The target is a bleomycin resistance protein from Alphaproteobacteria. The binder's site on it consists of a β-strand, the loop that follows, and the neighboring face of the sheet.

Target sequence: MTEHYSVHPVLPVTDMQRSLAFWSKLGFALDFADASPPEAASYAGVSRGDLVLHLQTFTDEQRGYTQTMALRIETDSVDQLYAEWESLGFITAPLEEKPWGNYEFGFYDPDNTPFFFYRETR

Starting minibinder, 82 residues: GYTLTIVAEFKGEEITLTVKLNGDDYIFVLRTKGKSTEELLQMLRKVFGFFAPRINDLSPEEKEEVLASILAVFREALAEAR

Predicted structure:
């Protein structure tokens, strides 16, 4: 394997405490923050396994420039994540097989960034 | 010049570094299970790299000095814990 890339999306956040709480419920752990306590940070990182997300506070005006972005996250753990997360009440696109060959579910984070977790159908 | 304080706190298999730089706090959390000292130092260098572009009141040379200090404190603290 001669090329390897990692992507660390920087998510727009209006309320760091709310966002940290949300991702903590989804099993993400804090990696870094630019303030103590982390809830006061303007820039922080959380991770679960090799999925790393950065959180950065934006004004409502700044967020307006980023509202069309969505994250599609391919994983073999789709069933495990869905089983773990479905009772938490935030999933808006239930797990299902799509006609184009993806098996996926989706939700919005607290600042309305769309997330899709998927794998190819078997 | 800059002011720099580094505090390492151990909790099980997790080390939290609190770095106060010119009055601003930075938190680094390193999970040590199954990792060598050199692996942890590389992870710390990587995470510092996430902050470095956001530190506007230090020169590149000063940022290198801060990183070297953080790595040295971490290495010493880890050696004492192990």
């Amino acid at each position: 394997m001669t090329e390897h890339y990692s992507v660390h999306p920087v998510l727009p956040v209006t309320d760091m405490q709310r966002s940290l709480a949300f991702w903590s419920k989804l099993g993400f752990a804090l990696d870094f923050a630019d303030a103590s306590p982390p809830e006061a940070a303007s820039y922080a990182g959380v991770s679960r396994g090799d999925l790393v997300l950065h959180l950065q506070t934006f004004t409502d005006e700044q967020r307006g420039y980023t509202q069309t972005m969505a994250l599609r996250i391919e994983t073999d753990s789709v069933d495990q994540l869905y089983a773990e997360w479905e009772s938490l009440g935030f999933i808006t696109a239930p797990l299902e097989e799509k006609p184009w060959g993806n098996y996926e579910f989706g939700f919005y984070d607290p600042d309305n960034t769309p997330f899709f977790f998927y794998r190819e159908t078997r | 010049g800059y002011t720099l304080t580094i505090v390492a706190e151990f909790k099980g298999e997790e080390i939290t570094l609190t770095v106060k730089l010119n009055g601003d706090d930075y938190i680094f959390v390193l999970r040590t299970k199954g990792k060598s000292t050199e692996e942890l130092l590389q992870m710390l260098r990587k995470v510092f790299g996430f902050f470095a572009p956001r530190i506007n009141d230090l020169s590149p040379e000063e940022k290198e000095e801060v990183l070297a200090s953080i790595l040295a404190v971490f290495r010493e603290a880890l050696a004492e814990a192990r």

The binder's third strand pairs with the target through backbone hydrogen bonds to D31, A33 and A35. Its first helix lies against a largely aromatic patch that includes target H8, F32, Y43 and H54. Every structure here, and every gain, loss or lack of change, is computed rather than measured. Each mutant is made from and compared with the current lead, initially the starting design.

## Mutant 1: I27V, K46G

Q: Binder I27 pairs its backbone with target A33 and rests against S36 and P38, while binder K46 grazes target H8. What happens when I27V and K46G shorten both?

A: The pair is predicted to destabilize the complex greatly, and no reliable pose emerges. Valine may lose packing and glycine may loosen the helix, but their effects cannot be separated.

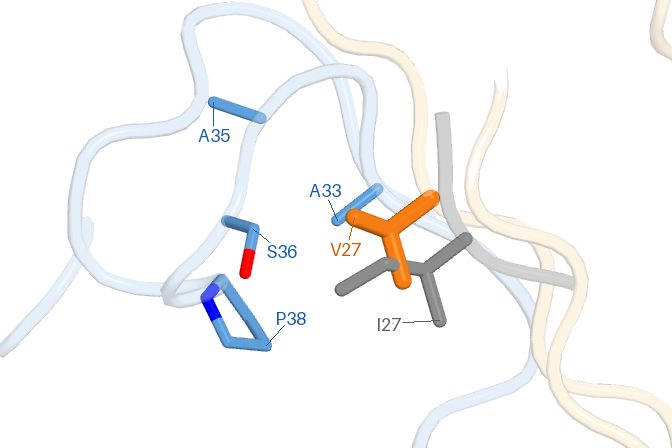
I27V beside target A33, A35, S36 and P38, with the old side chain gray, the new one orange and target residues blue. Dashes in these pictures mark polar contacts in a single prediction; the text counts only contacts that most of the models share.

## Mutant 2: I27E, R31E

Q: Binder I27 touches target P38, and binder R31 forms a salt bridge with target D31 and a hydrogen bond to the L30 backbone. How do I27E and R31E fare?

A: Strong destabilization is predicted, leaving the binder's placement uncertain. Glutamate plausibly suits the nonpolar proline poorly at position 27 and repels target D31 at position 31.

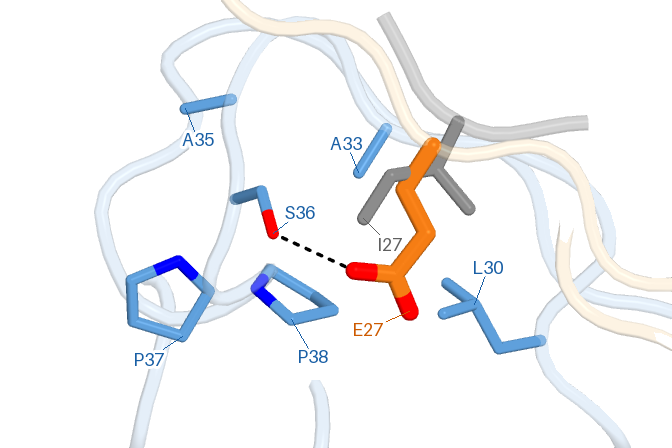
I27E with target L30, A33 and A35 through P38.

## Mutant 3: F50Y

Q: Binder F50, on the first helix, sits against target H8, F32 and H54. Does the hydroxyl added by F50Y matter?

A: Predicted stability is essentially unchanged, so the current lead stays. Tyrosine hydrogen-bonds to target H8 and still touches F32 and H54. The new bond may only repay the cost of taking the hydroxyl out of water.

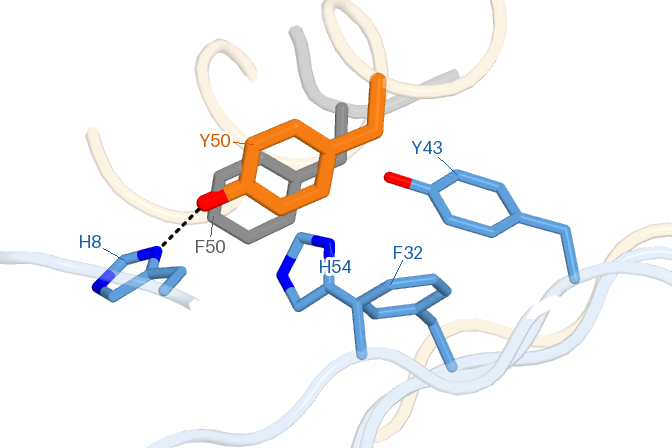
F50Y among target H8, F32, Y43 and H54.

## Mutant 4: D25Y, V29R, R31Y

Q: On the pairing strand, binder D25 and V29 make backbone bonds to target A35 and D31 respectively, and binder R31 bridges to target D31. What follows from D25Y, V29R and R31Y?

A: Together they are predicted to destabilize the complex severely, with no dependable pose. Tyrosine cannot replace the salt bridge, and the bulkier side chains may crowd the paired strands.

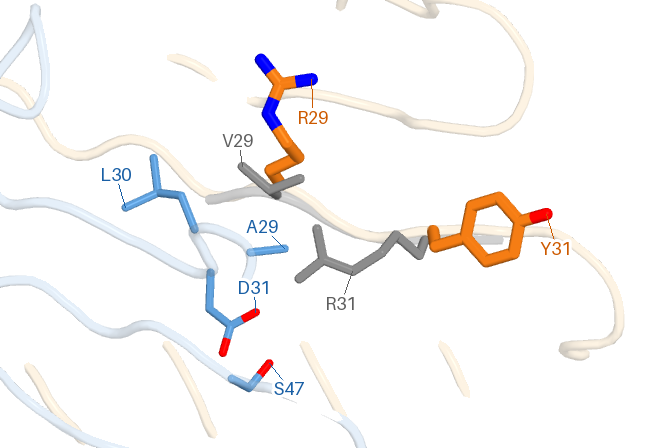
V29R and R31Y, overlaid on the earlier design's pose, near target A29, L30, D31 and S47.

## Mutant 5: F51K

Q: Binder F51 reaches from the helix to target F32, A33, D34 and Y43. With both aromatic and acidic neighbors, what does F51K do?

A: This mutation alone is predicted to destabilize the complex greatly, and the binder cannot be placed with confidence. Burying a charge beside target F32 probably costs more than any attraction to D34 returns.

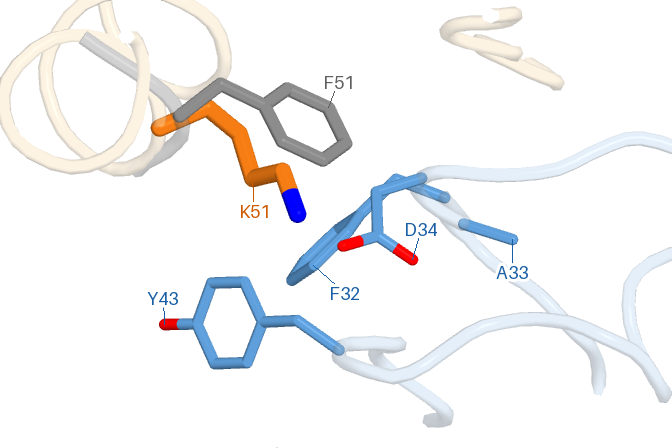
F51K, overlaid on the earlier design's pose, with target F32, A33, D34 and Y43.

## Mutant 6: V47R

Q: Binder V47, also on the helix, touches only target F32. What is the effect of V47R?

A: It is predicted to stabilize the complex greatly, and this mutant becomes the current lead. Arginine keeps the F32 contact and extends to target D31, adding packing, a salt bridge and a hydrogen bond to its backbone. Binder I27 also gains contact with target A35. The likely benefit is a side chain long enough to engage both D31 and F32.

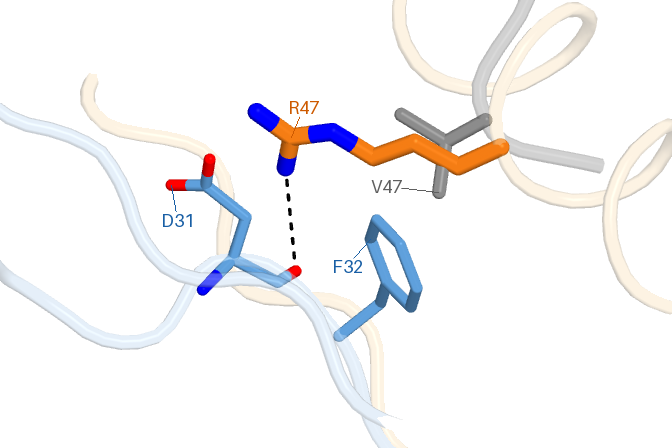
V47R beside target D31 and F32.

## Mutant 7: D24K, F50Y, F51L

Q: Binder D24 has no lasting target contact, F50 now touches target F32 and H54, and binder F51 spans target F32 to D34 and Y43. How do D24K, F50Y and F51L combine?

A: The combination is predicted to stabilize the complex, and all three carry forward. K24 lies against target D34 and bonds to its backbone, Y50 bonds to target H8, and L51 retains only target F32. Binder F28 gains contact with F32, while binder D25 stops packing against target A35. Replacing an acid with a base near D34 may help, though the credit cannot be assigned.

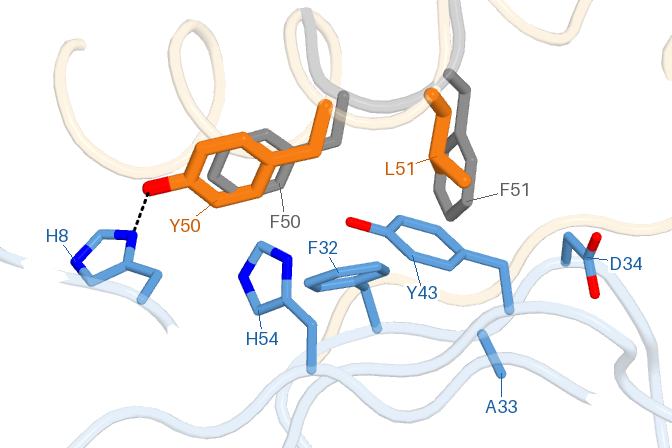
F50Y and F51L with target H8, F32, A33, D34, Y43 and H54.

## Mutant 8: T3S, Q42E, Y50F

Q: Binder T3, in a loop, and Q42, on the helix, make no persistent target contacts, whereas Y50 bonds to target H8. What comes of T3S, Q42E and Y50F?

A: The predicted effect is neutral, and none is kept. S3 and E42 stay out of the interface. F50 loses the hydrogen bond but still meets target H8, F32 and H54, which appears sufficient.

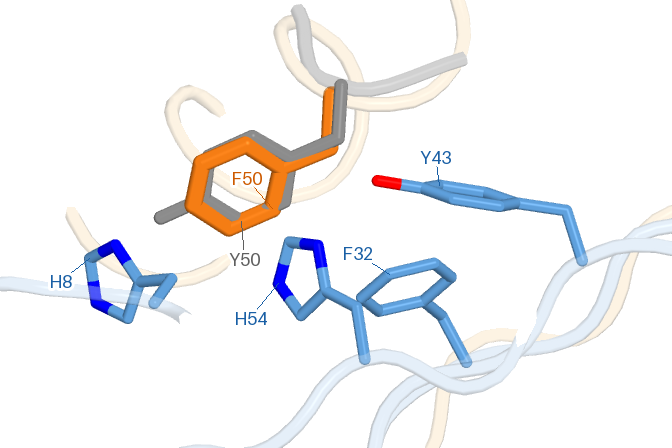
Y50F with target H8, F32, Y43 and H54.

## Mutant 9: R31K, L51M

Q: Binder R31 holds target D31 and the L30 backbone, and binder L51 touches target F32. R31K preserves charge and L51M preserves nonpolar character, so how does the complex respond?

A: The mutations are predicted to destabilize it and are dropped. M51 reaches target D34 and Y43 as well as F32, but K31 loses arginine's bonds and merely brushes target A29. Binder F28 also leaves F32. Lysine may be a poor substitute for arginine's branched hydrogen-bonding tip, although methionine could share the blame.

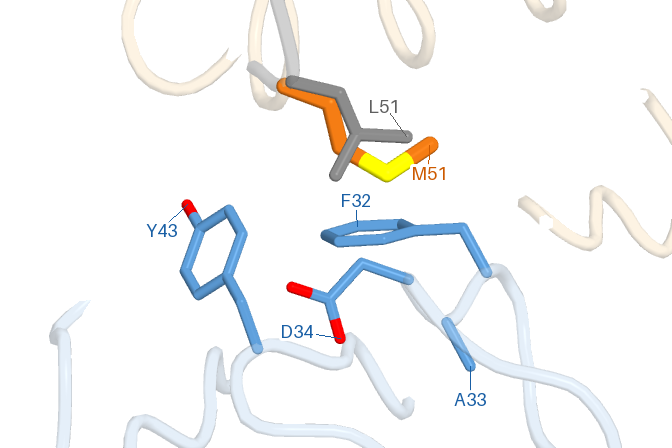
L51M near target F32, A33, D34 and Y43.

## Mutant 10: Y50F

Q: Binder Y50 bonds to target H8 and rests on H8, F32 and H54. What does Y50F do by itself?

A: It is predicted neither to stabilize nor to destabilize the complex appreciably, so Y50 remains. Phenylalanine keeps target F32 and H54 while losing H8, suggesting that the H8 interaction is dispensable.

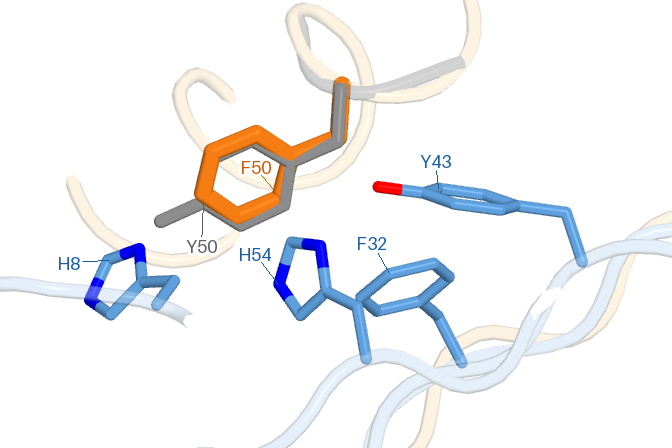
Y50F against target H8, F32, Y43 and H54.

## Mutant 11: L30F, Q42E, Y50F

Q: Binder L30, on the pairing strand, lacks a steady target contact, as does binder Q42. What if L30F and Q42E accompany Y50F, which removes the hydroxyl bonded to target H8?

A: Computed stability stays level, and the current lead stands. Neither F30 nor E42 engages the target, F50 touches target H8, F32 and H54, and binder I27 slips off target P38. Belonging to the pairing strand apparently does not make every side chain important.

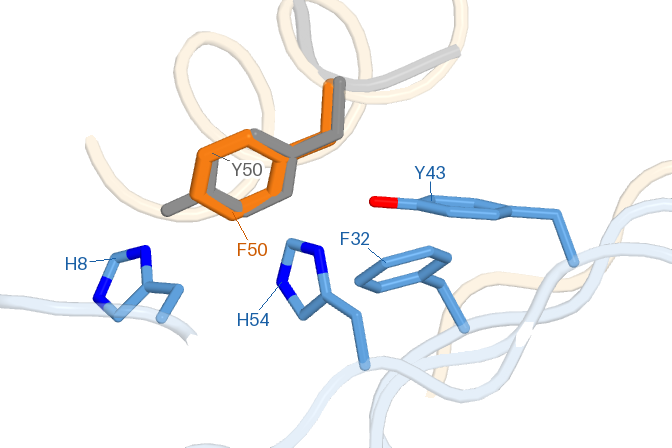
Y50F surrounded by target H8, F32, Y43 and H54.

## Mutant 12: T18F, R47Y

Q: Binder T18, on the second strand, has no regular target contact. Binder R47 lies on target D31 and F32, with a salt bridge and a hydrogen bond to D31. Where do T18F and R47Y lead?

A: They are predicted to stabilize the complex, and both enter the current lead. Y47 gives up the polar bonds but still covers D31 and F32, while F18 only skims target S36. The salt bridge thus seems optional, and reach may be what arginine and tyrosine both offer. Neither mutation is tested alone.

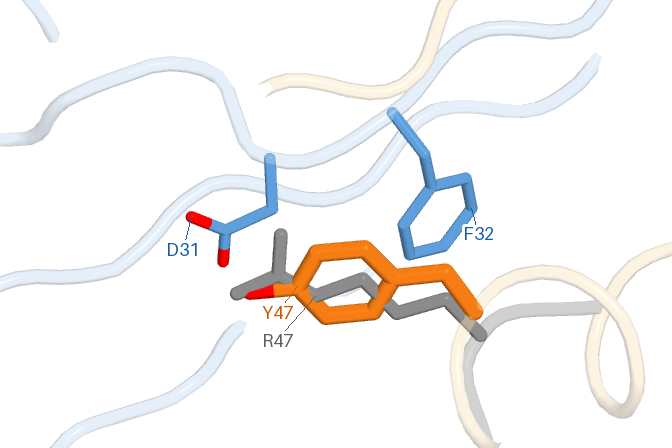
R47Y beside target D31 and F32.

## Mutant 13: I27Y

Q: Binder I27 pairs with target A33 and nestles against A35, S36 and P38. How does the larger ring of I27Y fit?

A: I27Y is predicted to destabilize the complex and is set aside. Tyrosine keeps the backbone bond and P38, but trades target A35 and S36 for L30 and A33. Isoleucine's shape probably matches the loop better.

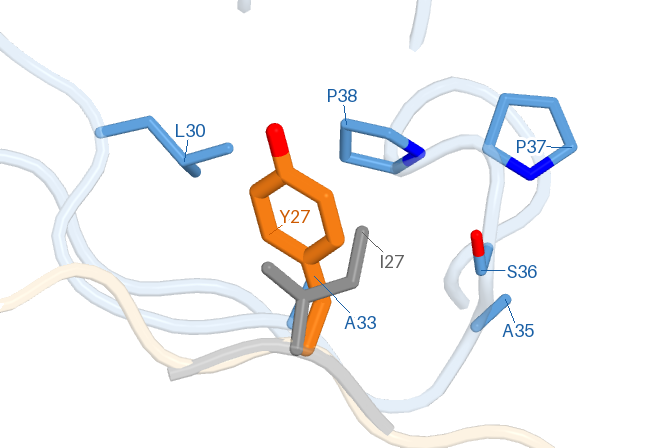
I27Y with target L30, A33 and A35 through P38.

## Mutant 14: R31E, R54L

Q: Binder R31 bonds to target L30 and D31, while R54, on the binder's helix, leans on target Y43 and hydrogen-bonds to Q56. What do R31E and R54L bring?

A: A large destabilization is predicted. E31 has no lasting target contact, and L54 keeps Y43 but loses Q56. Repulsion from target D31 is a likely contributor, and the missing Q56 bond may add to it.

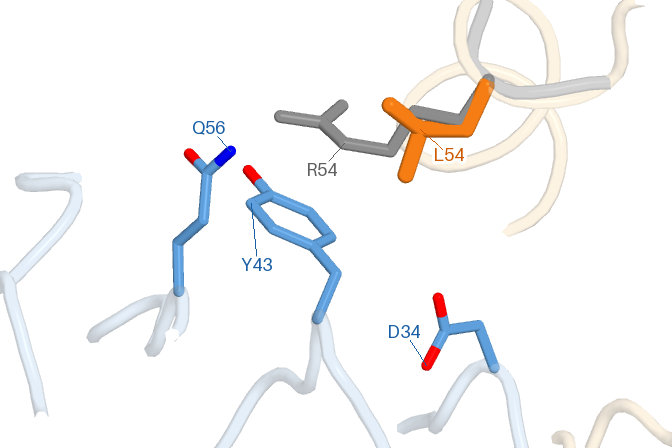
R54L near target D34, Y43 and Q56.

## Mutant 15: R31W, Y50L

Q: Binder R31 bridges to target D31, and binder Y50 engages target H8, F32 and H54. What results from adding a ring with R31W and removing one with Y50L?

A: This pair is predicted to destabilize the complex sharply. W31 makes only glancing contact with target A29, and L50 keeps F32 and H54 without H8. Losing arginine's bonds is a plausible cause, but leucine's share is unknown.

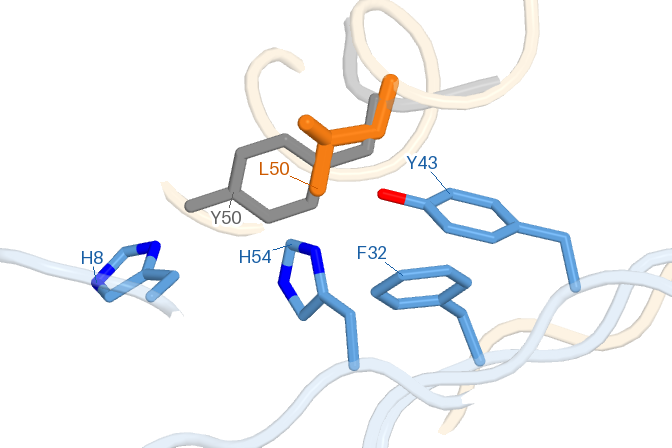
Y50L among target H8, F32, Y43 and H54.

## Mutant 16: Y50F

Q: Binder Y50 still bonds to target H8, now with binder Y47 one helical turn away. Does Y50F behave differently here?

A: Again, predicted stability hardly moves, and tyrosine stays. F50 contacts target H8, F32 and H54, consistent with packing mattering more than the hydroxyl.

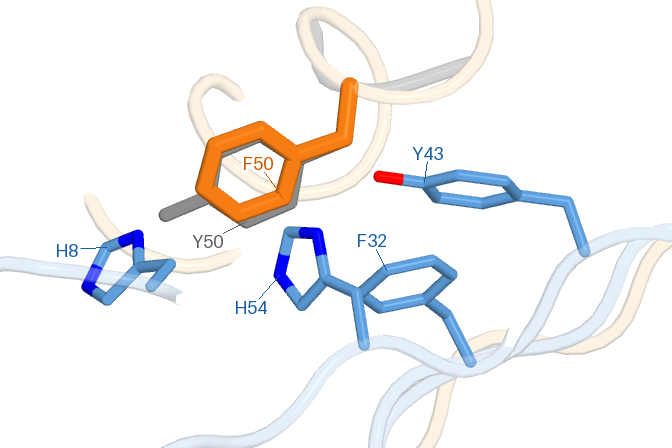
Y50F next to target H8, F32, Y43 and H54.

## Mutant 17: L51V

Q: Binder L51 touches target F32 alone. What happens when L51V shrinks it?

A: The complex is predicted to be about as stable as before, and leucine is retained. Valine still reaches target F32, and binder F28 regains contact with that ring, which it lost in mutant 12. A modest nonpolar side chain seems enough.

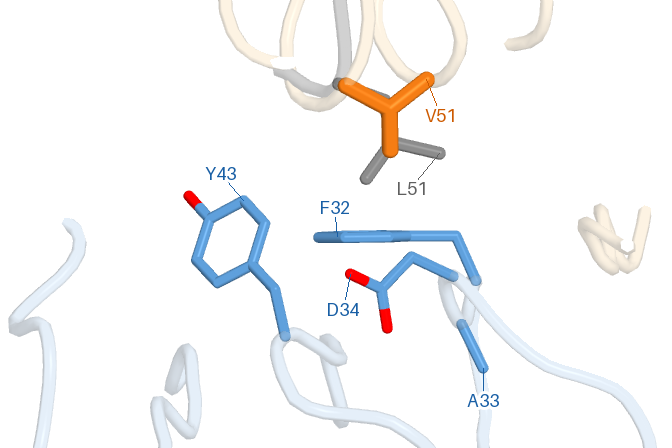
L51V with target F32, A33, D34 and Y43.

## Mutant 18: F10I

Q: Binder F10, on the first strand, makes no sustained contact with the target. Does F10I affect the complex?

A: No appreciable change is predicted, and the mutation is not kept. Isoleucine also stays clear of the target, and the binder's fold presumably accommodates either residue.

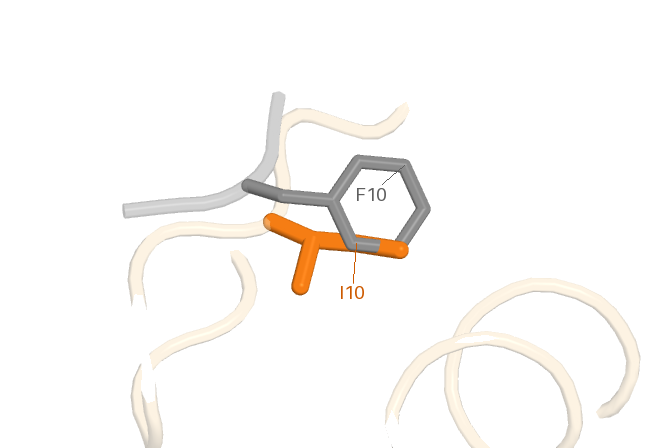
F10I, with no target residue near enough to be drawn.

## What the target wants

The best design overall is mutant 12, which carries T18F, D24K, V47Y, F50Y and F51L relative to the start. Together these are predicted to stabilize the complex greatly, and the modelled interface is confident.

Final sequence: GYTLTIVAEFKGEEITLFVKLNGKDYIFVLRTKGKSTEELLQMLRKYFGYLAPRINDLSPEEKEEVLASILAVFREALAEAR

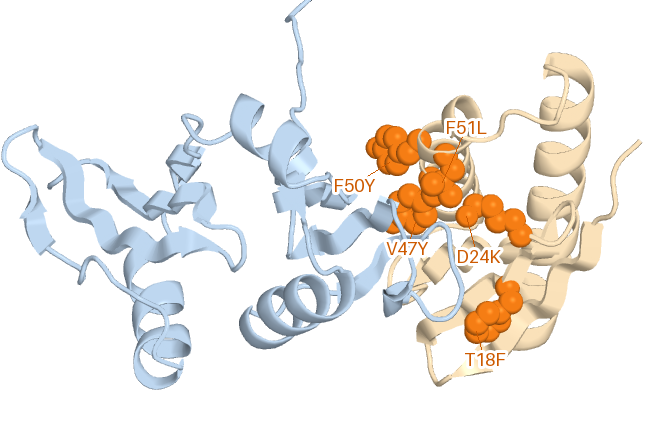
The final complex, with the target pale blue, the binder pale orange and side chains that differ from the start as orange spheres.

The predictions favor a binder strand whose positions 25, 27 and 29 pair with the backbones of target A35, A33 and D31. They favor isoleucine at binder position 27, against the target's loop, and arginine at 31, bonded to target L30 and D31. Every mutant that replaces this arginine fares worse, although each also carries other mutations. Lysine at 24 may complement target D34.

On the binder's helix, the predictions favor a long side chain at 47, arginine or tyrosine, spanning target D31 and F32. Position 50 takes phenylalanine or tyrosine about equally well, and 51 suits a nonpolar residue that can be as small as valine. Binder R54 supplies contacts to target Y43 and Q56, though its own contribution is untested. The changes to avoid, by these predictions, are lysine at 51, tyrosine at 27, and combinations that replace R31, including those that put acids or bulky groups at the pairing strand's contact positions.